# Reshaping an antibody against the VHS domain of lsb5

The surface this antibody Fv covered on the VHS domain of Schizosaccharomyces pombe lsb5 was mostly helical. Small hydrophobic patches lay among charged side chains, with an acidic loop along one edge.

Target sequence: LTSRDTDDEDLSGIVQLSEAVNLTVTGPREASRTLRKKLKYSTPHEQVRALVILQALIENAGSHFLQNFSDEKLEDRMLQCATNSEYSKPVRKRAIHMIKLWHNDYSNVRGMESMSSLVSRLPQRQSSAS

Starting antibody: VH: QVQLQESGPGLVKPSETLSLTCTVSGFEIEYEHWHWVRQAPGKGLEWLGVIDDFGITTYNTPFTSRLTISVDTSKNQFSLKLSSVTAADTAVYYCARQVFNGFGHWGQGTLVTVSS VL: EIVLTQSPDFQSVTPKEKVTITCRASQSVIYYMHWYQQKPDQSPKLLIKHASESMSGIPSRFSGSGSGTDFTLTINSLEAEDAATYYCQQALSYPWTFGQGTKLEIK

Computed backbone of the complex, before any changes:
């Protein structure tokens, strides 16, 4: 999983990961836990890659993944990545984008109900420029 | 809510460069995959290329020497340039946003005619 | 490059009938196959993603099935507004490719 940061554009690697995650009932939860730990403990580069992988799984792994991957721990980690100033700007900006994306495009997707609601838990910001 | 709108000249002379812009509203353009697809009159859909969430482009094989896709985040726009056009490049050009690894949002399309 | 071949190219159909459109890929695309509907003078619309998963707001009469190389779009009890051209599209590997299209007209 972690060696995939050199293959950002390799869709076959995401396909293989998606199939592996779907082989077992617990695969989505195990992937979620691994990604959450990477987001907590790894370098900023690895944290960006973990966010990219999470979104790629959400996009590609199908309904089994979507209905089983999320939990309060992952939700809290996403909010930390978006709001905690100890995370690098690239991590924070991507996490904010993902939370907004989920609200905008995933609110009617089964399994994404809680993730699509995370935007309401972001700090409100007034626009300083249009 | 996300809306895409193609704009640019509808008539281009042979050998010149076709240039189109897709303006995205209702969502930020950063960190997404943006595609161009075209359809010659009476024909099927043809994928031209993509610019990914890191700014890296991939083009369909016949277009690798002529096609440029770029993003301007300050204007919330992405663009297409196709050089050395011929009549075979006459088509309706669509911009599209990738969702679920498919084309979930499309612009309305703009006809570009290549003619002297 | 993965070539997608649809069948039939054209079909004239009676309302209320079941319509089946097939798409065959030149090599396996697993389940990374999508179906689009395009009405005259309109942009394509994504109907079915990942072979069998309907997009939000798509009528239940549309369903998709298949995996690997053989895929089917089914319209169960056709309605007049379903007259359109239908395309399959694979998203397993670049270049992404479309089938040649299947045009449905109402008798």

All structures and binding outcomes here were predicted, and none was measured. Numbering runs sequentially along each chain. Antibody residues carry a VH or VL label, and unlabelled residues belong to the target. A script made each variant from the best design so far, called the reference.

## VL L to F at position 92

With L to F at VL position 92, the modelled interaction became far weaker. The leucine had rested against V15, whereas the variant could not be placed reliably on the target. The ring may have been too bulky for that spot.

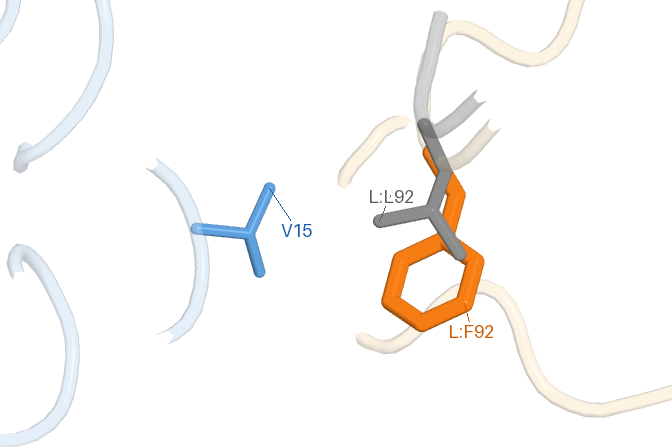
VL L to F at position 92 beside V15, with the old side chain gray, the new one orange and target residues blue. These views use one predicted model apiece and draw its polar contacts as dashes; the discussion ignores those that don't recur across predictions.

## VH E to N at position 32

Changing E to N at VH position 32 left the modelled interaction about the same. Glutamate had lain against H97 and hydrogen-bonded to it, while asparagine only grazed it. New backbone hydrogen bonds to A129 and S130 may have compensated.

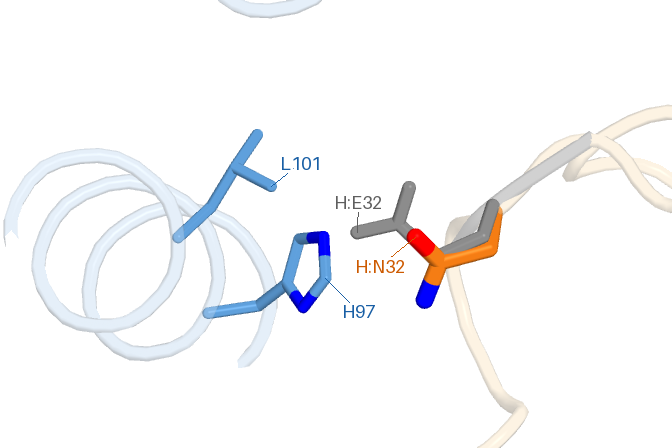
VH E to N at position 32, with H97 and L101.

## VH F to T at position 54

F to T at VH position 54 weakened the modelled interaction greatly. The ring had covered V52, and without it no dependable binding arrangement emerged. Threonine was probably too short and polar for this hydrophobic patch.

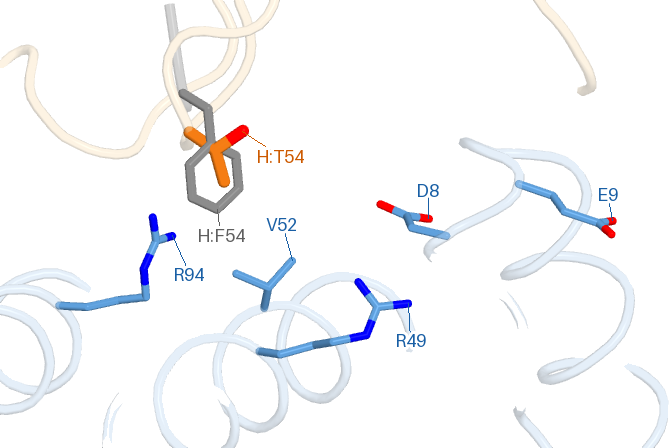
VH F to T at position 54, near E9, V52 and R94.

## VH Y to F at position 31

Y to F at VH position 31 made the modelled interaction stronger, and this variant became the reference. Both rings lay against K93, R94 and H97, so the contacts did not explain the gain. Perhaps the hydroxyl had been costly to bury beside the hydrocarbon stems of lysine and arginine.

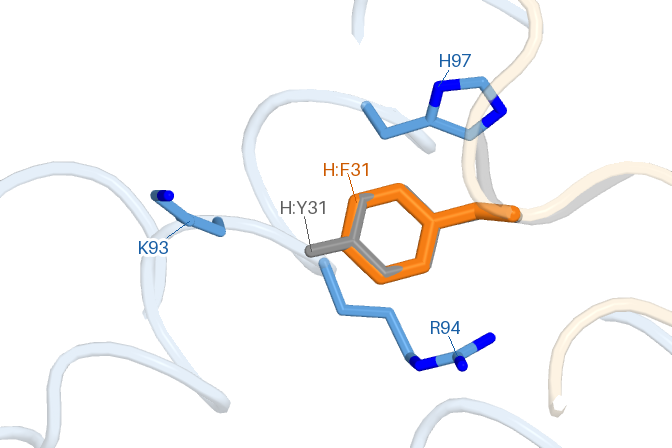
VH Y to F at position 31, with K93, R94 and H97.

## VL Y to F at position 32

The modelled interaction strengthened with Y to F at VL position 32, and the change was carried forward. Either ring touched V15 and N60. Tyrosine's initial hydrogen bond to the N60 backbone was already absent in the reference, so its hydroxyl may have contributed little. Elsewhere, VH F54 gained contact with R94, VH F100 with D105, and VL I30 with V15.

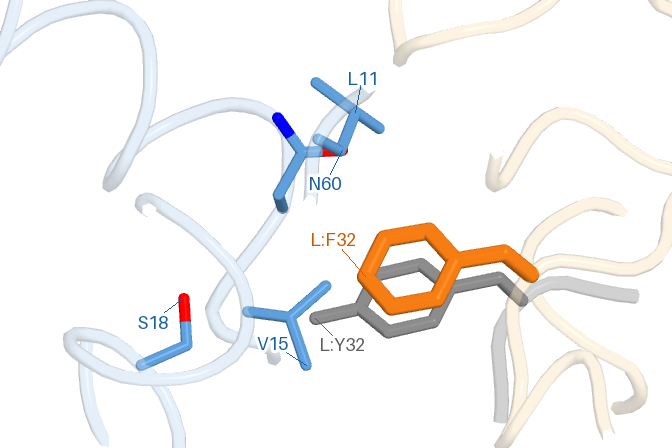
VL Y to F at position 32, among L11, V15, S18 and N60.

## VL Y to K at position 94

After Y to K at VL position 94, the modelled interaction held steady, and the reference stayed. Both side chains merely brushed E9. Lysine formed no salt bridge, suggesting that a positive charge needs more than proximity to an acid to help.

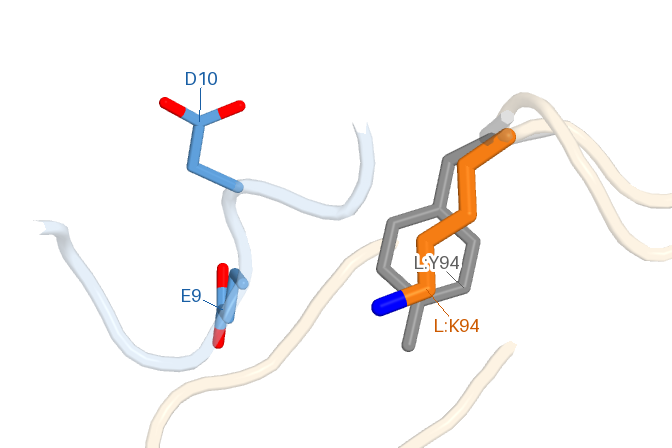
VL Y to K at position 94, near E9 and D10.

## VH F to Q at position 54, VL I to L at 30 and VL Y to H at 94

This variant combined F to Q at VH position 54, I to L at VL position 30 and Y to H at VL position 94, and the modelled interaction got weaker. Glutamine traded the ring's contacts with V48, V52 and R94 for a hydrogen bond to the D5 backbone. Leucine still met V15, and histidine settled against E9. Losing the ring was a plausible cause, given the threonine result, but these changes were not separated.

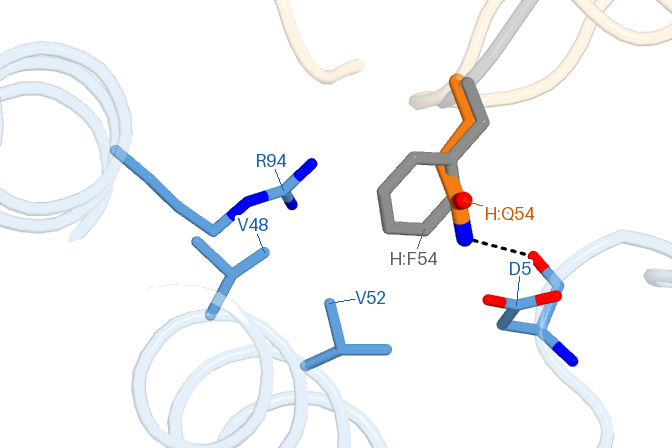
VH F to Q at position 54, with D5, V48, V52 and R94.

## VL A to L at position 91

A to L at VL position 91 gave a weaker modelled interaction. Alanine had skimmed L11, and leucine only skimmed N60. VH V99 and VH F100 both lost contact with D105, so the added bulk may have disturbed their loop.

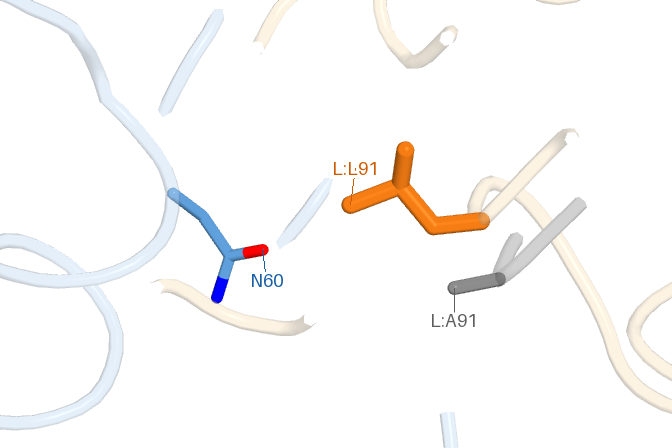
VL A to L at position 91, beside N60.

## VH F to D at position 27

The modelled interaction was much weaker with F to D at VH position 27. Phenylalanine had stretched across H97, K100, L101 and N104, whereas aspartate hardly reached H97 and N104. The backbone hydrogen bond from VH E30 to H97 also disappeared. A short, charged side chain probably suited this stretch of helix poorly.

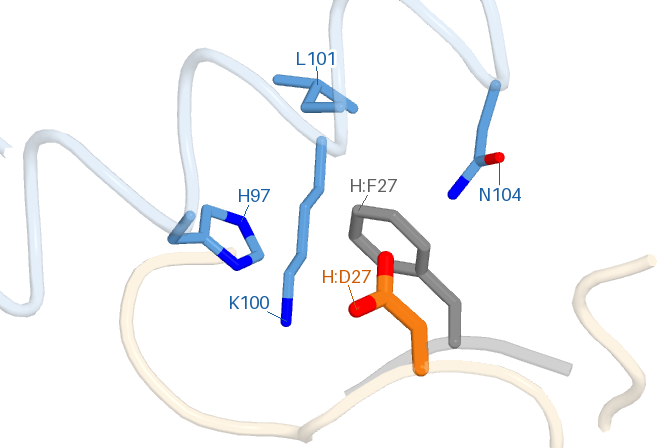
VH F to D at position 27, with H97, K100, L101 and N104.

## VH I to R at position 56, VL I to S at 30 and VL F to Y at 32

Together, I to R at VH position 56, I to S at VL position 30 and F to Y at VL position 32 made little difference to the modelled interaction. Arginine formed a salt bridge with D5 from a previously idle position. Serine exchanged the V15 contact for a hydrogen bond to E19, and tyrosine bonded to the N60 backbone. VH F54 lost touch with V48 and R94, possibly offsetting these additions.

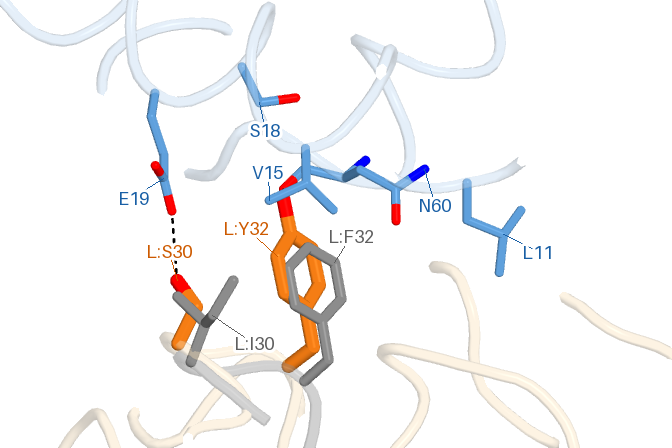
VL F to Y at position 32 and I to S at position 30, with V15, E19 and N60.

## VH F to Q at position 27

F to Q at VH position 27 left the modelled interaction roughly unchanged. The ring's broad contact shrank to a light touch on H97, while VH H33 and VH D52 picked up T2 and S3. The ring was thus replaceable, suggesting that aspartate's penalty owed something to its charge or shorter reach.

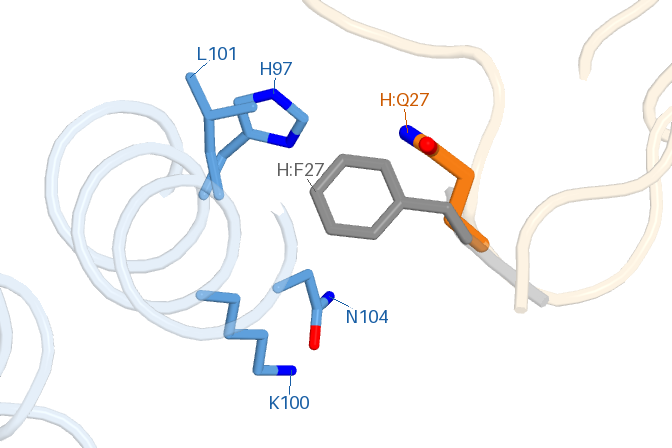
VH F to Q at position 27, with H97, K100, L101 and N104.

## VH D to N at position 52, VH I to R at 56 and VL F to Y at 32

Combining D to N at VH position 52, I to R at VH position 56 and F to Y at VL position 32 kept the modelled interaction level. Asparagine replaced a like-charge encounter with E9 by a hydrogen bond, arginine made new salt bridges with D7 and E9, and tyrosine retained V15 and N60. Restoring the less favored tyrosine may have cancelled a benefit from better charge matching.

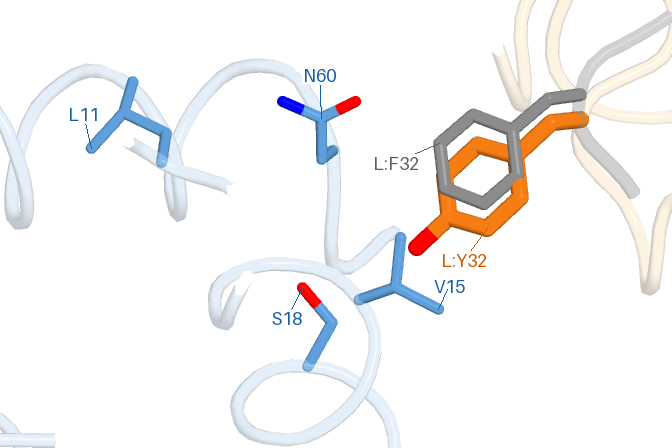
VL F to Y at position 32, among L11, V15, S18 and N60.

## VL M to L at position 33

The modelled interaction scarcely moved with M to L at VL position 33. Neither side chain made lasting contact with the target, which probably explains why this conservative swap was tolerated.

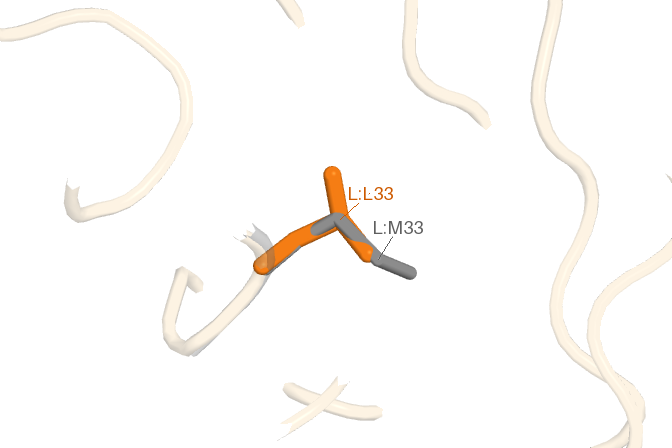
VL M to L at position 33, with no target residue close enough to draw.

## VH F to E at position 54, VH F to Y at 100 and VL I to N at 30

F to E at VH position 54, F to Y at VH position 100 and I to N at VL position 30 together made the modelled interaction far weaker. Previously, VH F54 had touched V48, V52 and R94, VH F100 had met D105, Y106 and V109, and VL I30 had reached V15. All three became more polar, and no reliable complex was predicted. Blame could not be assigned to any one change.

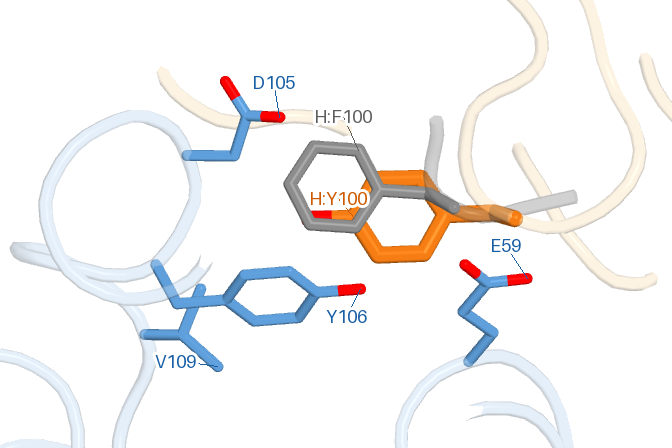
VH F to Y at position 100, with E59, D105, Y106 and V109.

## VH E to D at position 28

Shortening E to D at VH position 28 had no clear effect on the modelled interaction. A salt bridge with K100 gave way to a faint contact with H97. The bridge may have been worth little, as is common where water competes for charges.

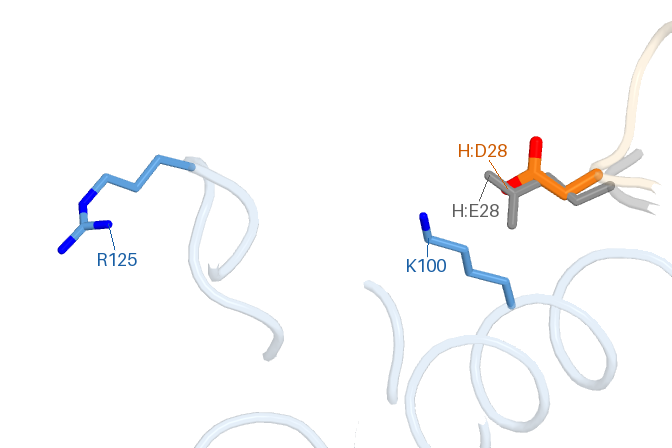
VH E to D at position 28, near K100 and R125.

## VH D to N at position 52

On its own, D to N at VH position 52 left the modelled interaction much as it was. It removed a negative charge near E9, but asparagine made only marginal contact there. VH F54 also lost V48 and R94, perhaps offsetting any relief.

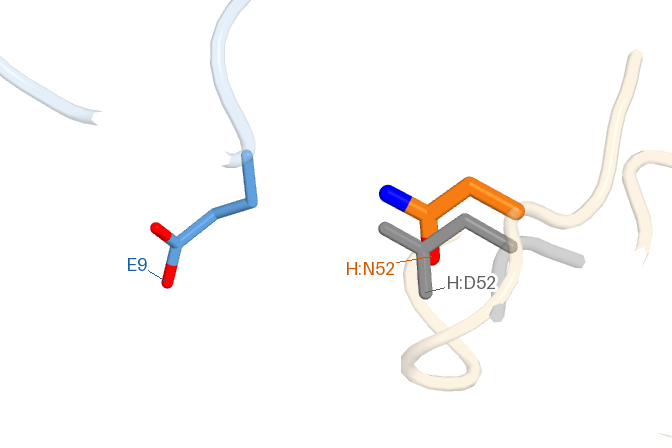
VH D to N at position 52, beside E9.

## VL I to K at position 30

I to K at VL position 30 weakened the modelled interaction. Lysine still touched V15 but gained no salt bridge with nearby E19, and VH F100 lost D105 and V109. A charge beside valine may have been unfavorable, or the antibody may have sat differently.

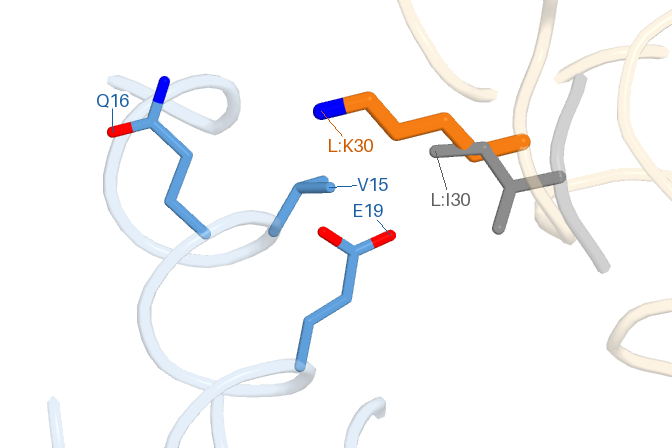
VL I to K at position 30, with V15, Q16 and E19.

## VH I to N at position 56

With I to N at VH position 56, the modelled interaction was comparable to the reference. Neither residue engaged the target consistently, so hydrophobicity there seemed unimportant.

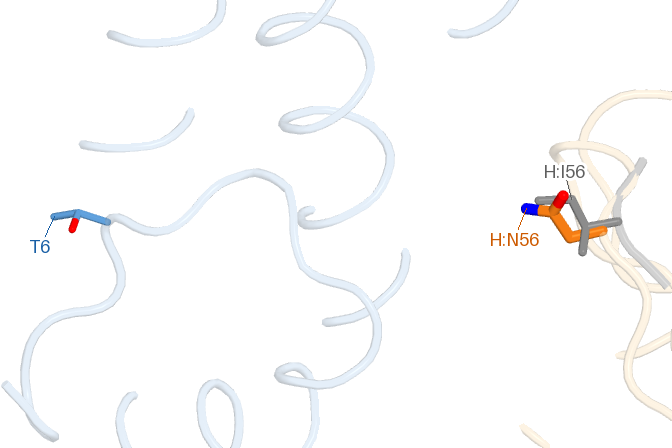
VH I to N at position 56, near T6.

## VH D to N at position 52, D to E at 53 and I to R at 56

In VH, D to N at position 52, D to E at position 53 and I to R at position 56 made the modelled interaction slightly stronger, and all were kept. Asparagine hydrogen-bonded to E9, removing the like-charge pairing, and glutamate preserved the salt bridge with R94. Arginine, like isoleucine, found no stable partner. Less negative charge near the acidic loop may have helped, but the small gain belonged to the combination.

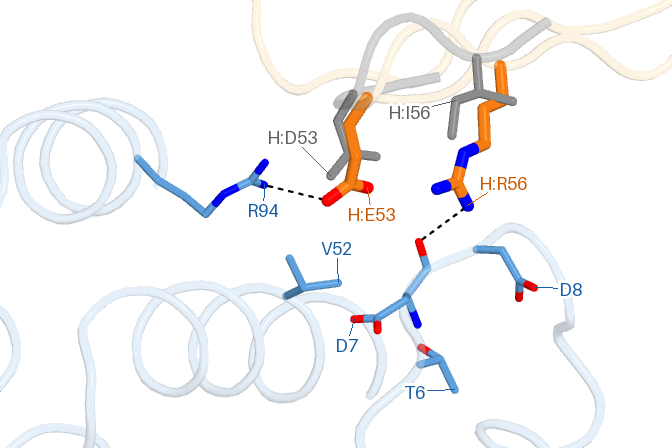
VH D to E at position 53 and I to R at position 56, with D7, D8, V52 and R94.

## The resulting design

The best design overall: VH: QVQLQESGPGLVKPSETLSLTCTVSGFEIEFEHWHWVRQAPGKGLEWLGVINEFGRTTYNTPFTSRLTISVDTSKNQFSLKLSSVTAADTAVYYCARQVFNGFGHWGQGTLVTVSS VL: EIVLTQSPDFQSVTPKEKVTITCRASQSVIYFMHWYQQKPDQSPKLLIKHASESMSGIPSRFSGSGSGTDFTLTINSLEAEDAATYYCQQALSYPWTFGQGTKLEIK

It carried Y to F at VH position 31 and at VL position 32, plus VH N52, VH E53 and VH R56. Its modelled interaction was far stronger than that of the starting antibody.

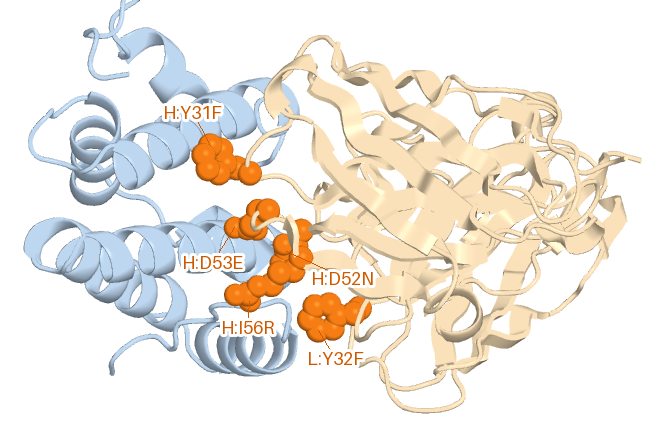
The whole final complex, with the target pale blue, the antibody pale orange and changed side chains as orange spheres.

## What this target wants

The predictions favored phenylalanine over tyrosine at VH position 31, against K93, R94 and H97, and at VL position 32, against V15 and N60. They also favored keeping VH F54 on V52, since every variant with a polar replacement fared worse. VH F100 on Y106 and V109, and the salt bridge from VH R97 to D105, remained in the interface, though neither was tested alone.

Near the acidic loop, the models slightly preferred a combination: a neutral amide at VH position 52 facing E9, glutamate at VH position 53 paired with R94, and arginine at VH position 56. Extra hydrogen bonds and salt bridges often brought no predicted gain.

VH position 27 accepted phenylalanine or glutamine, but not aspartate. In VL, the predictions favored leucine over phenylalanine at position 92, a small alanine over leucine at position 91, and avoiding lysine beside V15 at position 30.